# Substitutions in a minibinder against a Paenibacillus antitoxin

The target is an MbcA/ParS/Xre antitoxin family protein from Paenibacillus.

Target sequence: MSDIYDIYGEKYNKDSWQKFVDIHQELYDPIDPLLKTKMSQTTIPKDIQIVLLAKLGEYTFQWIERTIPALDHQTPLSYLQTEQGTNALRAAIMRMPN

Starting binder, the first baseline: SLKRELNSFADQYLKAKTHEESNAVFSGLILYAKKAKDEKDKATLKKVFDDMRAMTKQFVPEEMPLQESNREMAKILRKYAKLQ

The two are predicted to dock like this:
Amino acid sequence: MSDIYDIYGEKYNKDSWQKFVDIHQELYDPIDPLLKTKMSQTTIPKDIQIVLLAKLGEYTFQWIERTIPALDHQTPLSYLQTEQGTNALRAAIMRMPN
Amino acid sequence: SLKRELNSFADQYLKAKTHEESNAVFSGLILYAKKAKDEKDKATLKKVFDDMRAMTKQFVPEEMPLQESNREMAKILRKYAKLQ
Repeated sequence: MSDIYDIYGEKYNKDSWQKFVDIHQELYDPIDPLLKTKMSQTTIPKDIQIVLLAKLGEYTFQWIERTIPALDHQTPLSYLQTEQGTNALRAAIMRMPN
Repeated sequence: SLKRELNSFADQYLKAKTHEESNAVFSGLILYAKKAKDEKDKATLKKVFDDMRAMTKQFVPEEMPLQESNREMAKILRKYAKLQ
């Protein structure tokens, strides 16, 4: 049983997320095109791809498959299986450092 | 001057008490960097963001305590302010 879906899902705000994505676009644009191409081959939604590459760069590809204590010890990819989980992941990402 | 602005952003990080406030400081820094025209300033700001990304990588998969994150961000900003 995990309250994380409930907590982050309830804290998710679409307008706040879009502003967060727009800010990170500036850091995303100059990123190595090979990384962008690799990311485009994943099932990760584009808005999340932008933020993750901006924040983590190449480490994103390890991060998405690791169990994360802040995500109730589940992987970011497991959250992406549902719309509610995807929004919970967006909210959790907004709480990462920087 | 870049020195003054970097120190100002560092001060803002040290005063931030919520994730929302910290994100606002980061947003302000990005907007400042977008408006920069001096090539030396642009290069310095790129190094600032590179150091911040490297610091962020150190703390995955774990969430860094907010106050500690703010102190590390301020430390990066002051490092480059000193070099100006």

All structures and binding effects described here are computed, and none has been measured.

## E63D and M73F

Binder E63, in a loop, forms a salt bridge with target R95, while binder M73 in helix 4 rests against target N98. Together the substitutions are predicted to be neutral, and the baseline stays.

The shorter D63 gives up the salt bridge and only grazes target P69, whereas F73 covers target P97 as well as N98. Either both changes matter little, or a loss at one offsets a gain at the other.

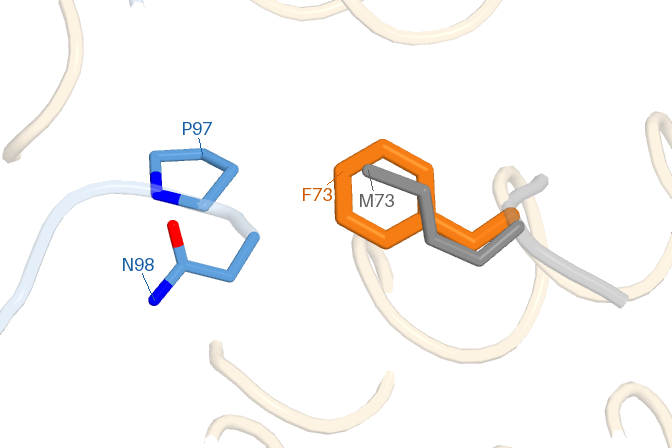
M73F beside target P97 and N98, with the old side chain in gray, the new one in orange and target residues in blue. Throughout, dashed lines are the polar contacts of just the one model drawn; the text goes by what most predictions agree on, which may be fewer bonds.

## K57V

In helix 3, binder K57 lies against target Y59. With valine here, predicted binding is far stronger, and this variant becomes the baseline.

V57 touches both L56 and Y59 of the target, and binder S22 and N23 pick up contacts with target N98. A compact, nonpolar side chain probably suits this leucine and tyrosine surface better than a flexible, charged one.

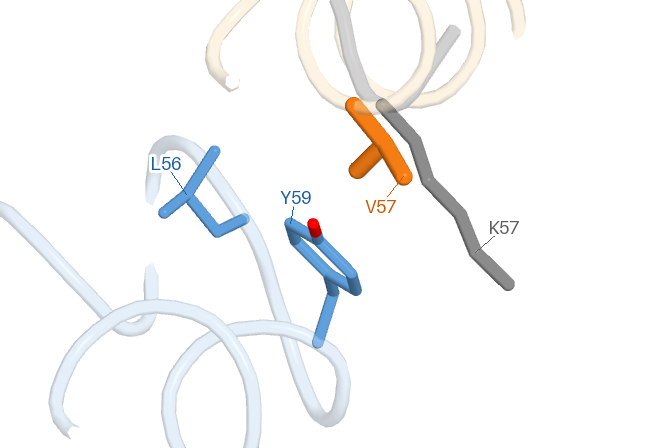
K57V with target L56 and Y59.

## R53G

Binder R53, in helix 3, hydrogen-bonds to the backbone of target A54 and runs along target K55 and L56. The glycine variant ranks far lower and is dropped.

G53 keeps only a faint contact with target K55. The likely cost is the loss of both arginine's hydrogen-bonding tip and its long stem, and glycine may also loosen the helix.

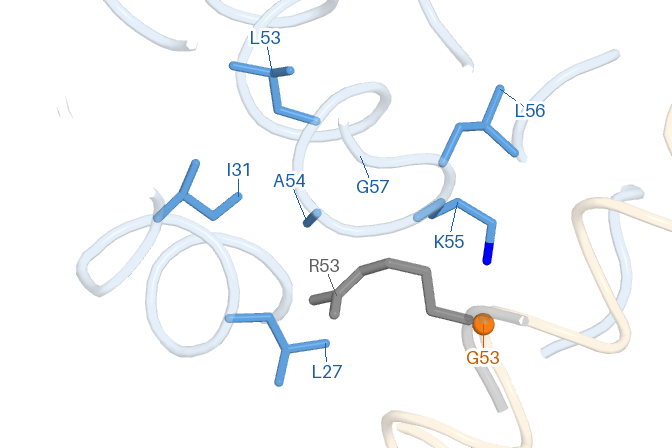
R53G amid target residues including A54, K55 and L56.

## R53P and V60E

This variant replaces binder R53, which contacts target A54, K55 and L56, and binder V60, which meets the hydrophobic group of target L56, Y59, W63 and M96. It comes out far behind in the prediction, so neither substitution is kept.

The binder cannot be placed reliably on the target, leaving no new contacts to read. Proline may distort helix 3, and glutamate would bring a charge into nonpolar surroundings, but their effects cannot be separated.

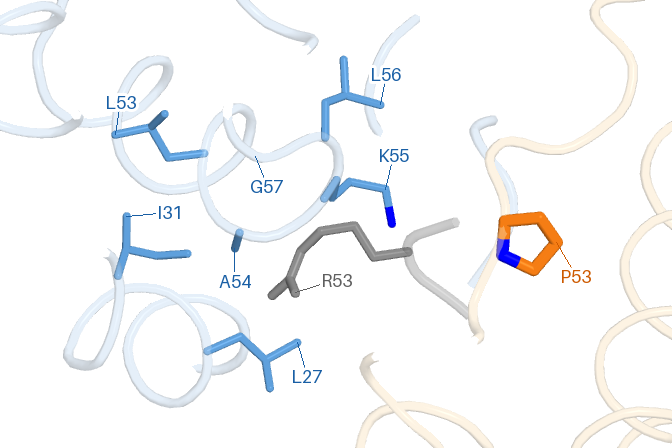
R53P overlaid on the baseline pose, near target A54, K55 and L56.

## V57M

Binder V57 sits against target L56 and Y59. Methionine is predicted to be strongly deleterious, and valine stays.

M57 touches the same residues, but binder V60 loses target M96 and binder N23 loses target N98, while binder P61 gains target R66. Hydrophobicity alone seems insufficient at position 57. A short, branched side chain may let the surrounding interface seat better than a long, flexible one.

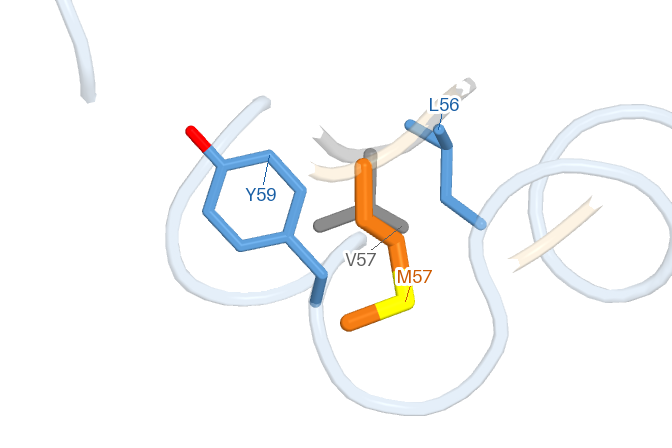
V57M next to target L56 and Y59.

## I30H

From helix 2, binder I30 contacts I23, E26 and L27 on a target helix. Predicted binding is much weaker with histidine, which is not carried forward.

H30 hydrogen-bonds to target E26 but no longer meets I23 or L27, and binder F26 loses target H24. The new polar bond apparently does not repay the lost hydrophobic packing.

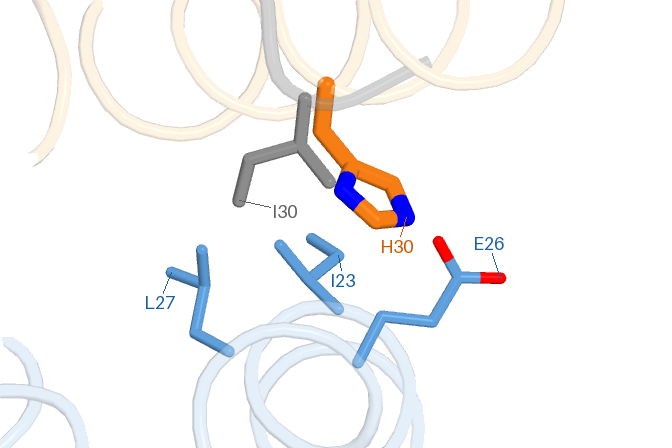
I30H facing target I23, E26 and L27.

## T56S

Binder T56, in helix 3, leans on target P97. The serine variant ranks lower, leaving the baseline unchanged.

S56 exchanges that packing for a hydrogen bond to the P97 backbone. Binder M55 also loses target P97, and binder Y13 and N23 lose packing against target N98. Threonine's methyl group probably helps seat the target's C-terminal tail.

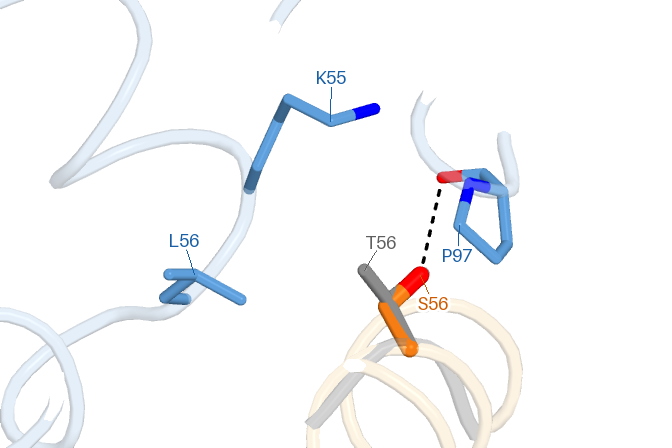
T56S with target K55, L56 and P97.

## F49I

The ring of binder F49, in helix 3, touches target L27. Isoleucine comes out behind in the prediction and is set aside.

I49 makes no lasting contact with the target, and the binder shifts. Binder N23 and F26 now meet target K55, while several contacts with target N98 disappear. The reach of phenylalanine to L27 is probably what is missing.

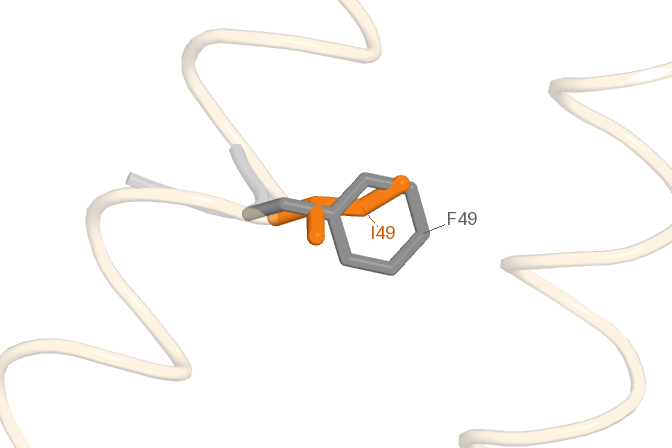
F49I, with the baseline binder overlaid on the variant's pose.

## N23Q

Binder N23, in helix 2, touches target F20 and N98 and hydrogen-bonds to the latter. Lengthening it to glutamine is predicted to be beneficial, and N23Q joins K57V in the baseline.

Q23 still touches both residues, but its hydrogen bond now goes to the backbone of target M94. Binder S22 loses its bond to the target N98 backbone. Glutamine may simply fit this spot better, though the exchange of bonds does not by itself explain the gain.

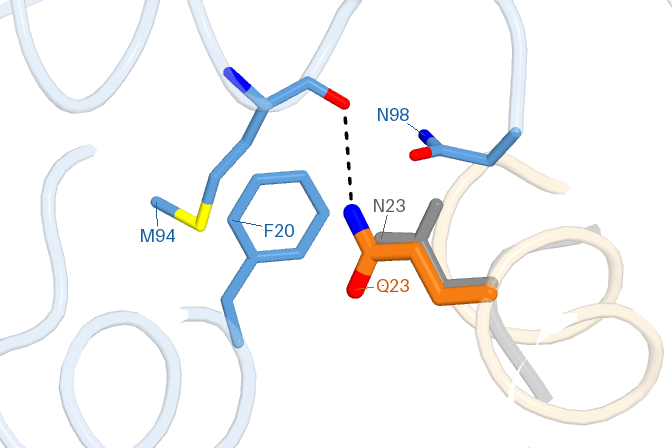
N23Q among target F20, M94 and N98.

## I30Q

In the current baseline, binder I30 lies against target E26 and L27. Glutamine at this position ranks far lower, so isoleucine is retained.

No dependable bound arrangement emerges for this variant. Taken with I30H, the result suggests that position 30 needs a nonpolar side chain, even with the charged target E26 nearby.

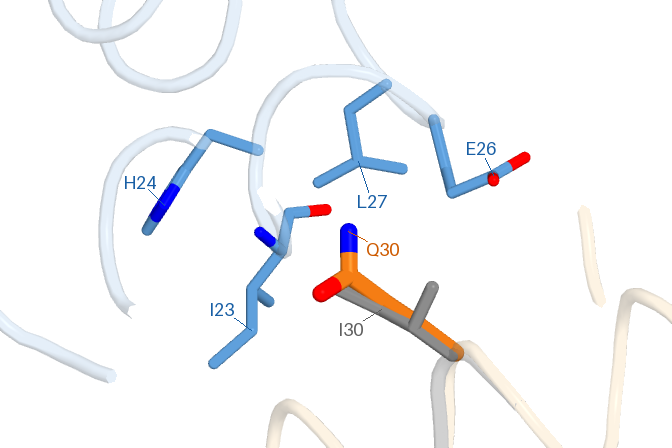
I30Q overlaid on the baseline pose, with target I23, H24, E26 and L27.

## M55F and V57E

Both positions are in binder helix 3, where M55 touches target P97 and V57 touches target L56 and Y59. Predicted binding is far weaker for the pair, and both are discarded.

F55 keeps the P97 contact, but E57 loses L56 and only brushes Y59. Binder Y13 also lets go of target N98. A charge at position 57 is a plausible cause, given how lysine compares with valine, although M55F may contribute.

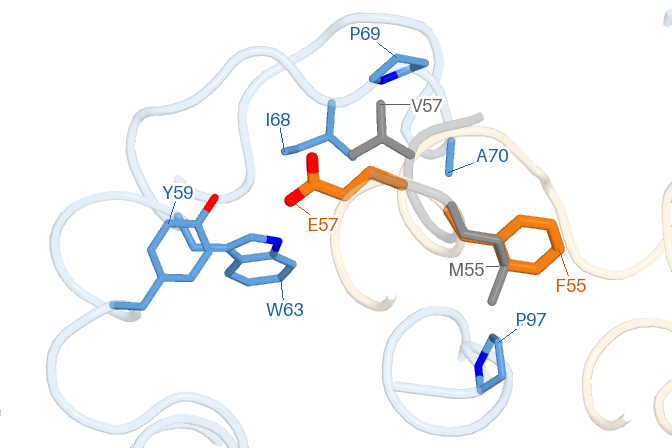
V57E and M55F near target Y59, W63 and P97, with the baseline binder overlaid on the variant's pose.

## M73Q

Binder M73 contacts target P97 and N98 in this baseline. The glutamine variant ranks about level with it and is not adopted.

Q73 loses P97 but stays against N98 and hydrogen-bonds to its backbone. Polar and nonpolar contacts seem roughly interchangeable here, consistent with the neutral result for the pair containing M73F.

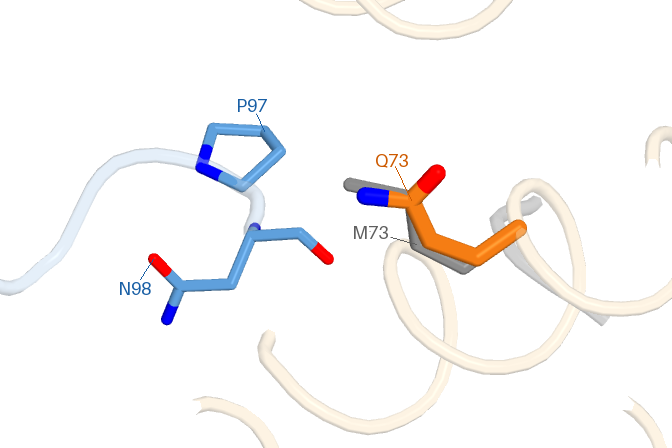
M73Q beside target P97 and N98.

## F26R and F49I

Binder F26, in helix 2, spans target H24, L27 and N98, and binder F49 also meets L27. The combination is predicted to be strongly deleterious, and both phenylalanines stay.

The binder moves, with I49 out of steady contact. R26 hydrogen-bonds to the backbones of target K55 and N98, but it leaves H24 and L27 and puts its positive charge near that of K55. F49I alone ranks lower against the earlier baseline, so F26R may add to the damage, but its share is uncertain.

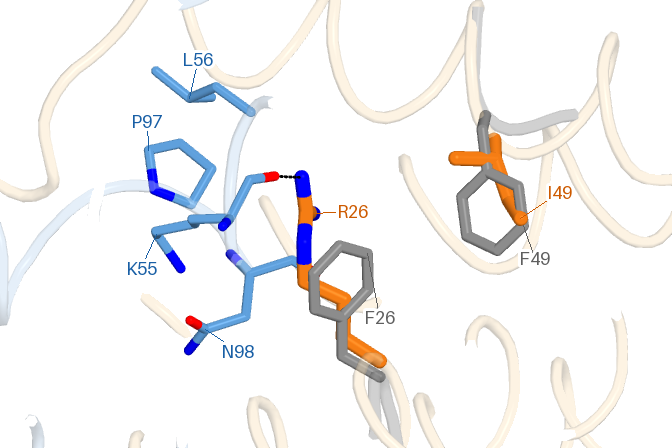
F26R and F49I with target K55, L56, P97 and N98, the baseline binder overlaid on the variant's pose.

## F49A

Here binder F49, the partner of target L27, is cut back to alanine. Predicted binding is weaker, and the baseline holds.

Like isoleucine, A49 has no consistent contact with the target. Binder F26 gains target I23, apparently without making up the difference. Both replacements point to a need for a side chain large enough to reach L27.

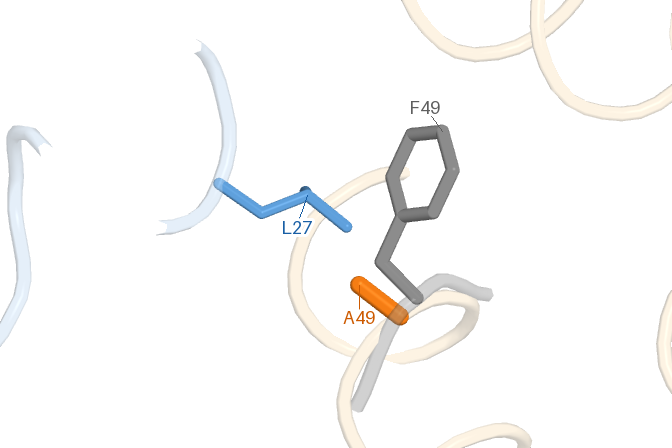
F49A with target L27.

## R53E

This substitution reverses the charge of binder R53, which bonds to the target A54 backbone and lies along target K55 and L56. The variant falls far behind in the prediction and is dropped.

Its position on the target is too uncertain to assign contacts. Glutamate cannot donate a hydrogen bond to a backbone carbonyl as arginine can. The glycine and proline replacements also lack a side-chain donor, which may be a common cause.

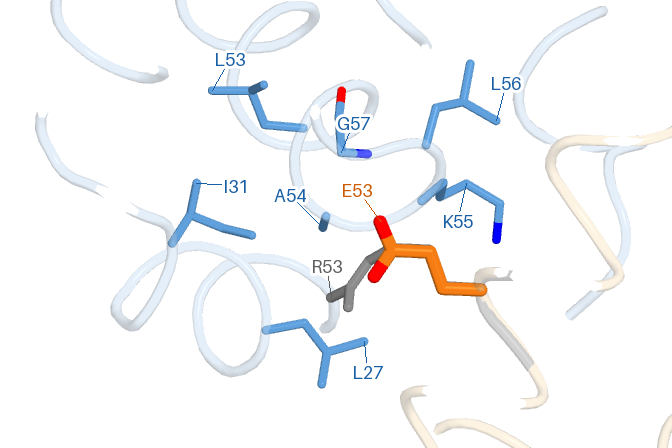
R53E overlaid on the baseline pose, near target A54, K55 and L56.

## Q23T

Binder Q23 touches target F20 and N98 and bonds to the backbone of target M94. Threonine is predicted to be neutral, so glutamine remains.

T23 keeps the F20 contact and hydrogen-bonds to N98, which suggests that the M94 bond is dispensable. Asparagine makes similar contacts yet ranks below glutamine, so contacts alone do not account for the order.

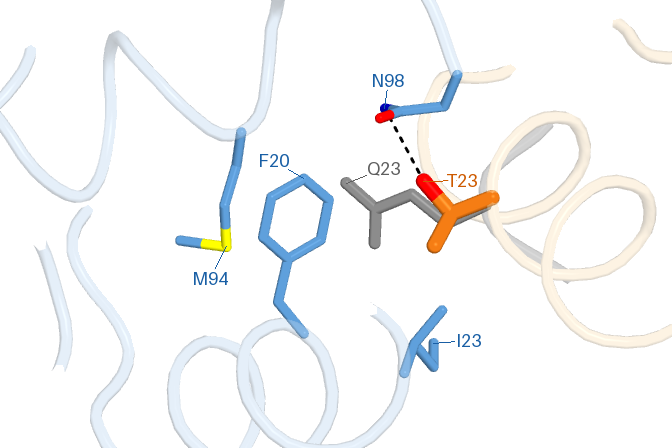
Q23T among target F20, I23, M94 and N98.

## E20R and K34Y

In binder helix 2, E20 has no persistent target contact, while K34 lies against target E26 and forms a salt bridge with it. This variant ranks much lower, and neither substitution is kept.

The modelled complex is too unreliable to inspect. Tyrosine cannot make the E26 salt bridge, and arginine at position 20 might repel target R95. Either or both could be responsible.

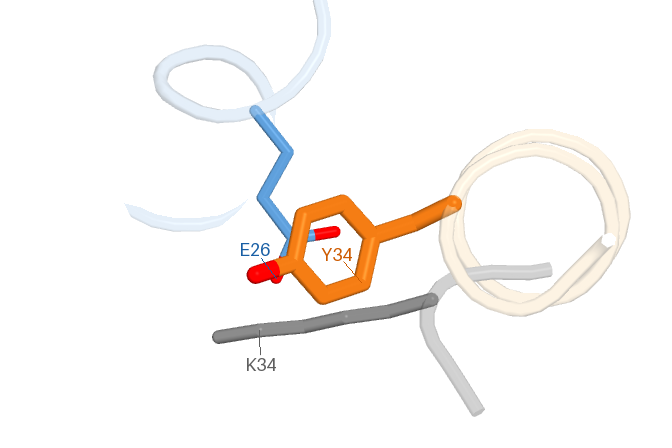
K34Y next to target E26.

## I30V and P61K

Binder I30 contacts target E26 and L27, and binder P61, in helix 3, rests on target R66. The pair comes out ahead in the prediction, and both substitutions enter the baseline.

V30 meets target I23 and E26, while K61 lies against target Y59 and uses its own backbone to hydrogen-bond to R66. Binder F26 and L31 gain target I23, although binder M55 and T56 lose target P97. The smaller, still nonpolar valine may let helix 2 settle onto I23, and lysine's stem may add useful packing. Neither substitution can be credited alone.

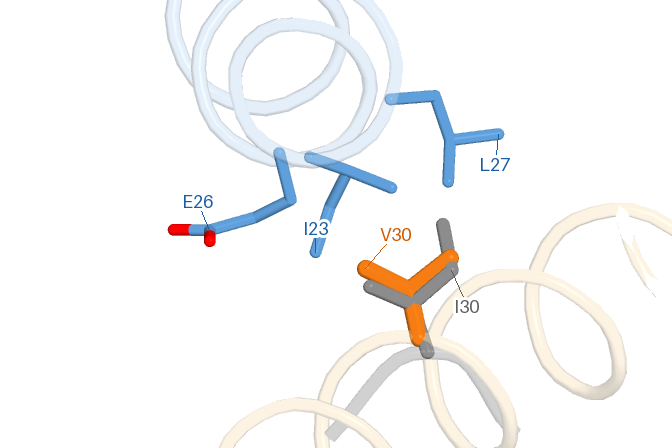
I30V facing target I23, E26 and L27.

## The design with N23Q, I30V, K57V and P61K

The best design overall carries these four substitutions. It ranks far higher than the starting binder, and its interface is predicted with confidence.

Final sequence: SLKRELNSFADQYLKAKTHEESQAVFSGLVLYAKKAKDEKDKATLKKVFDDMRAMTVQFVKEEMPLQESNREMAKILRKYAKLQ

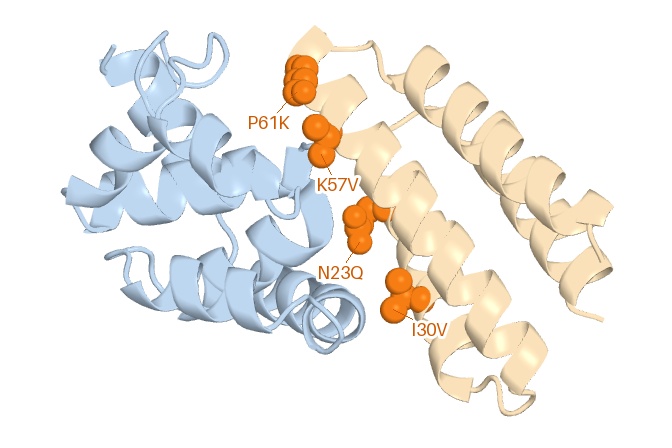
The whole final complex, with the target in pale blue, the binder in pale orange and side chains that differ from the start as orange spheres.

## What the predictions favor against this target

Binder helices 2 and 3 carry most of the modelled interface. On helix 3, the predictions favor arginine at 53 to bond to the target A54 backbone, a compact hydrophobic residue at 57 against target L56 and Y59, and a large ring at 49 to reach target L27. Threonine is preferred to serine at 56. Binder V60 and K61 extend this surface, though both positions are varied only in pairs.

On helix 2, the favored pattern is a branched, nonpolar residue at 30, flanked by F26 and K34, along the target helix bearing I23, E26 and L27. The evidence for those flanking residues also comes from paired substitutions. Glutamine or threonine suits position 23 against target F20, and in the final model binder H19 and E20 engage target R95. Binder position 73, and possibly 63, allows more freedom.

The predictions argue against replacing binder R53, putting long or charged side chains at 57, making 30 polar or shrinking 49. At binder positions 30 and 56, they also favor keeping nonpolar packing over trading it for a new hydrogen bond.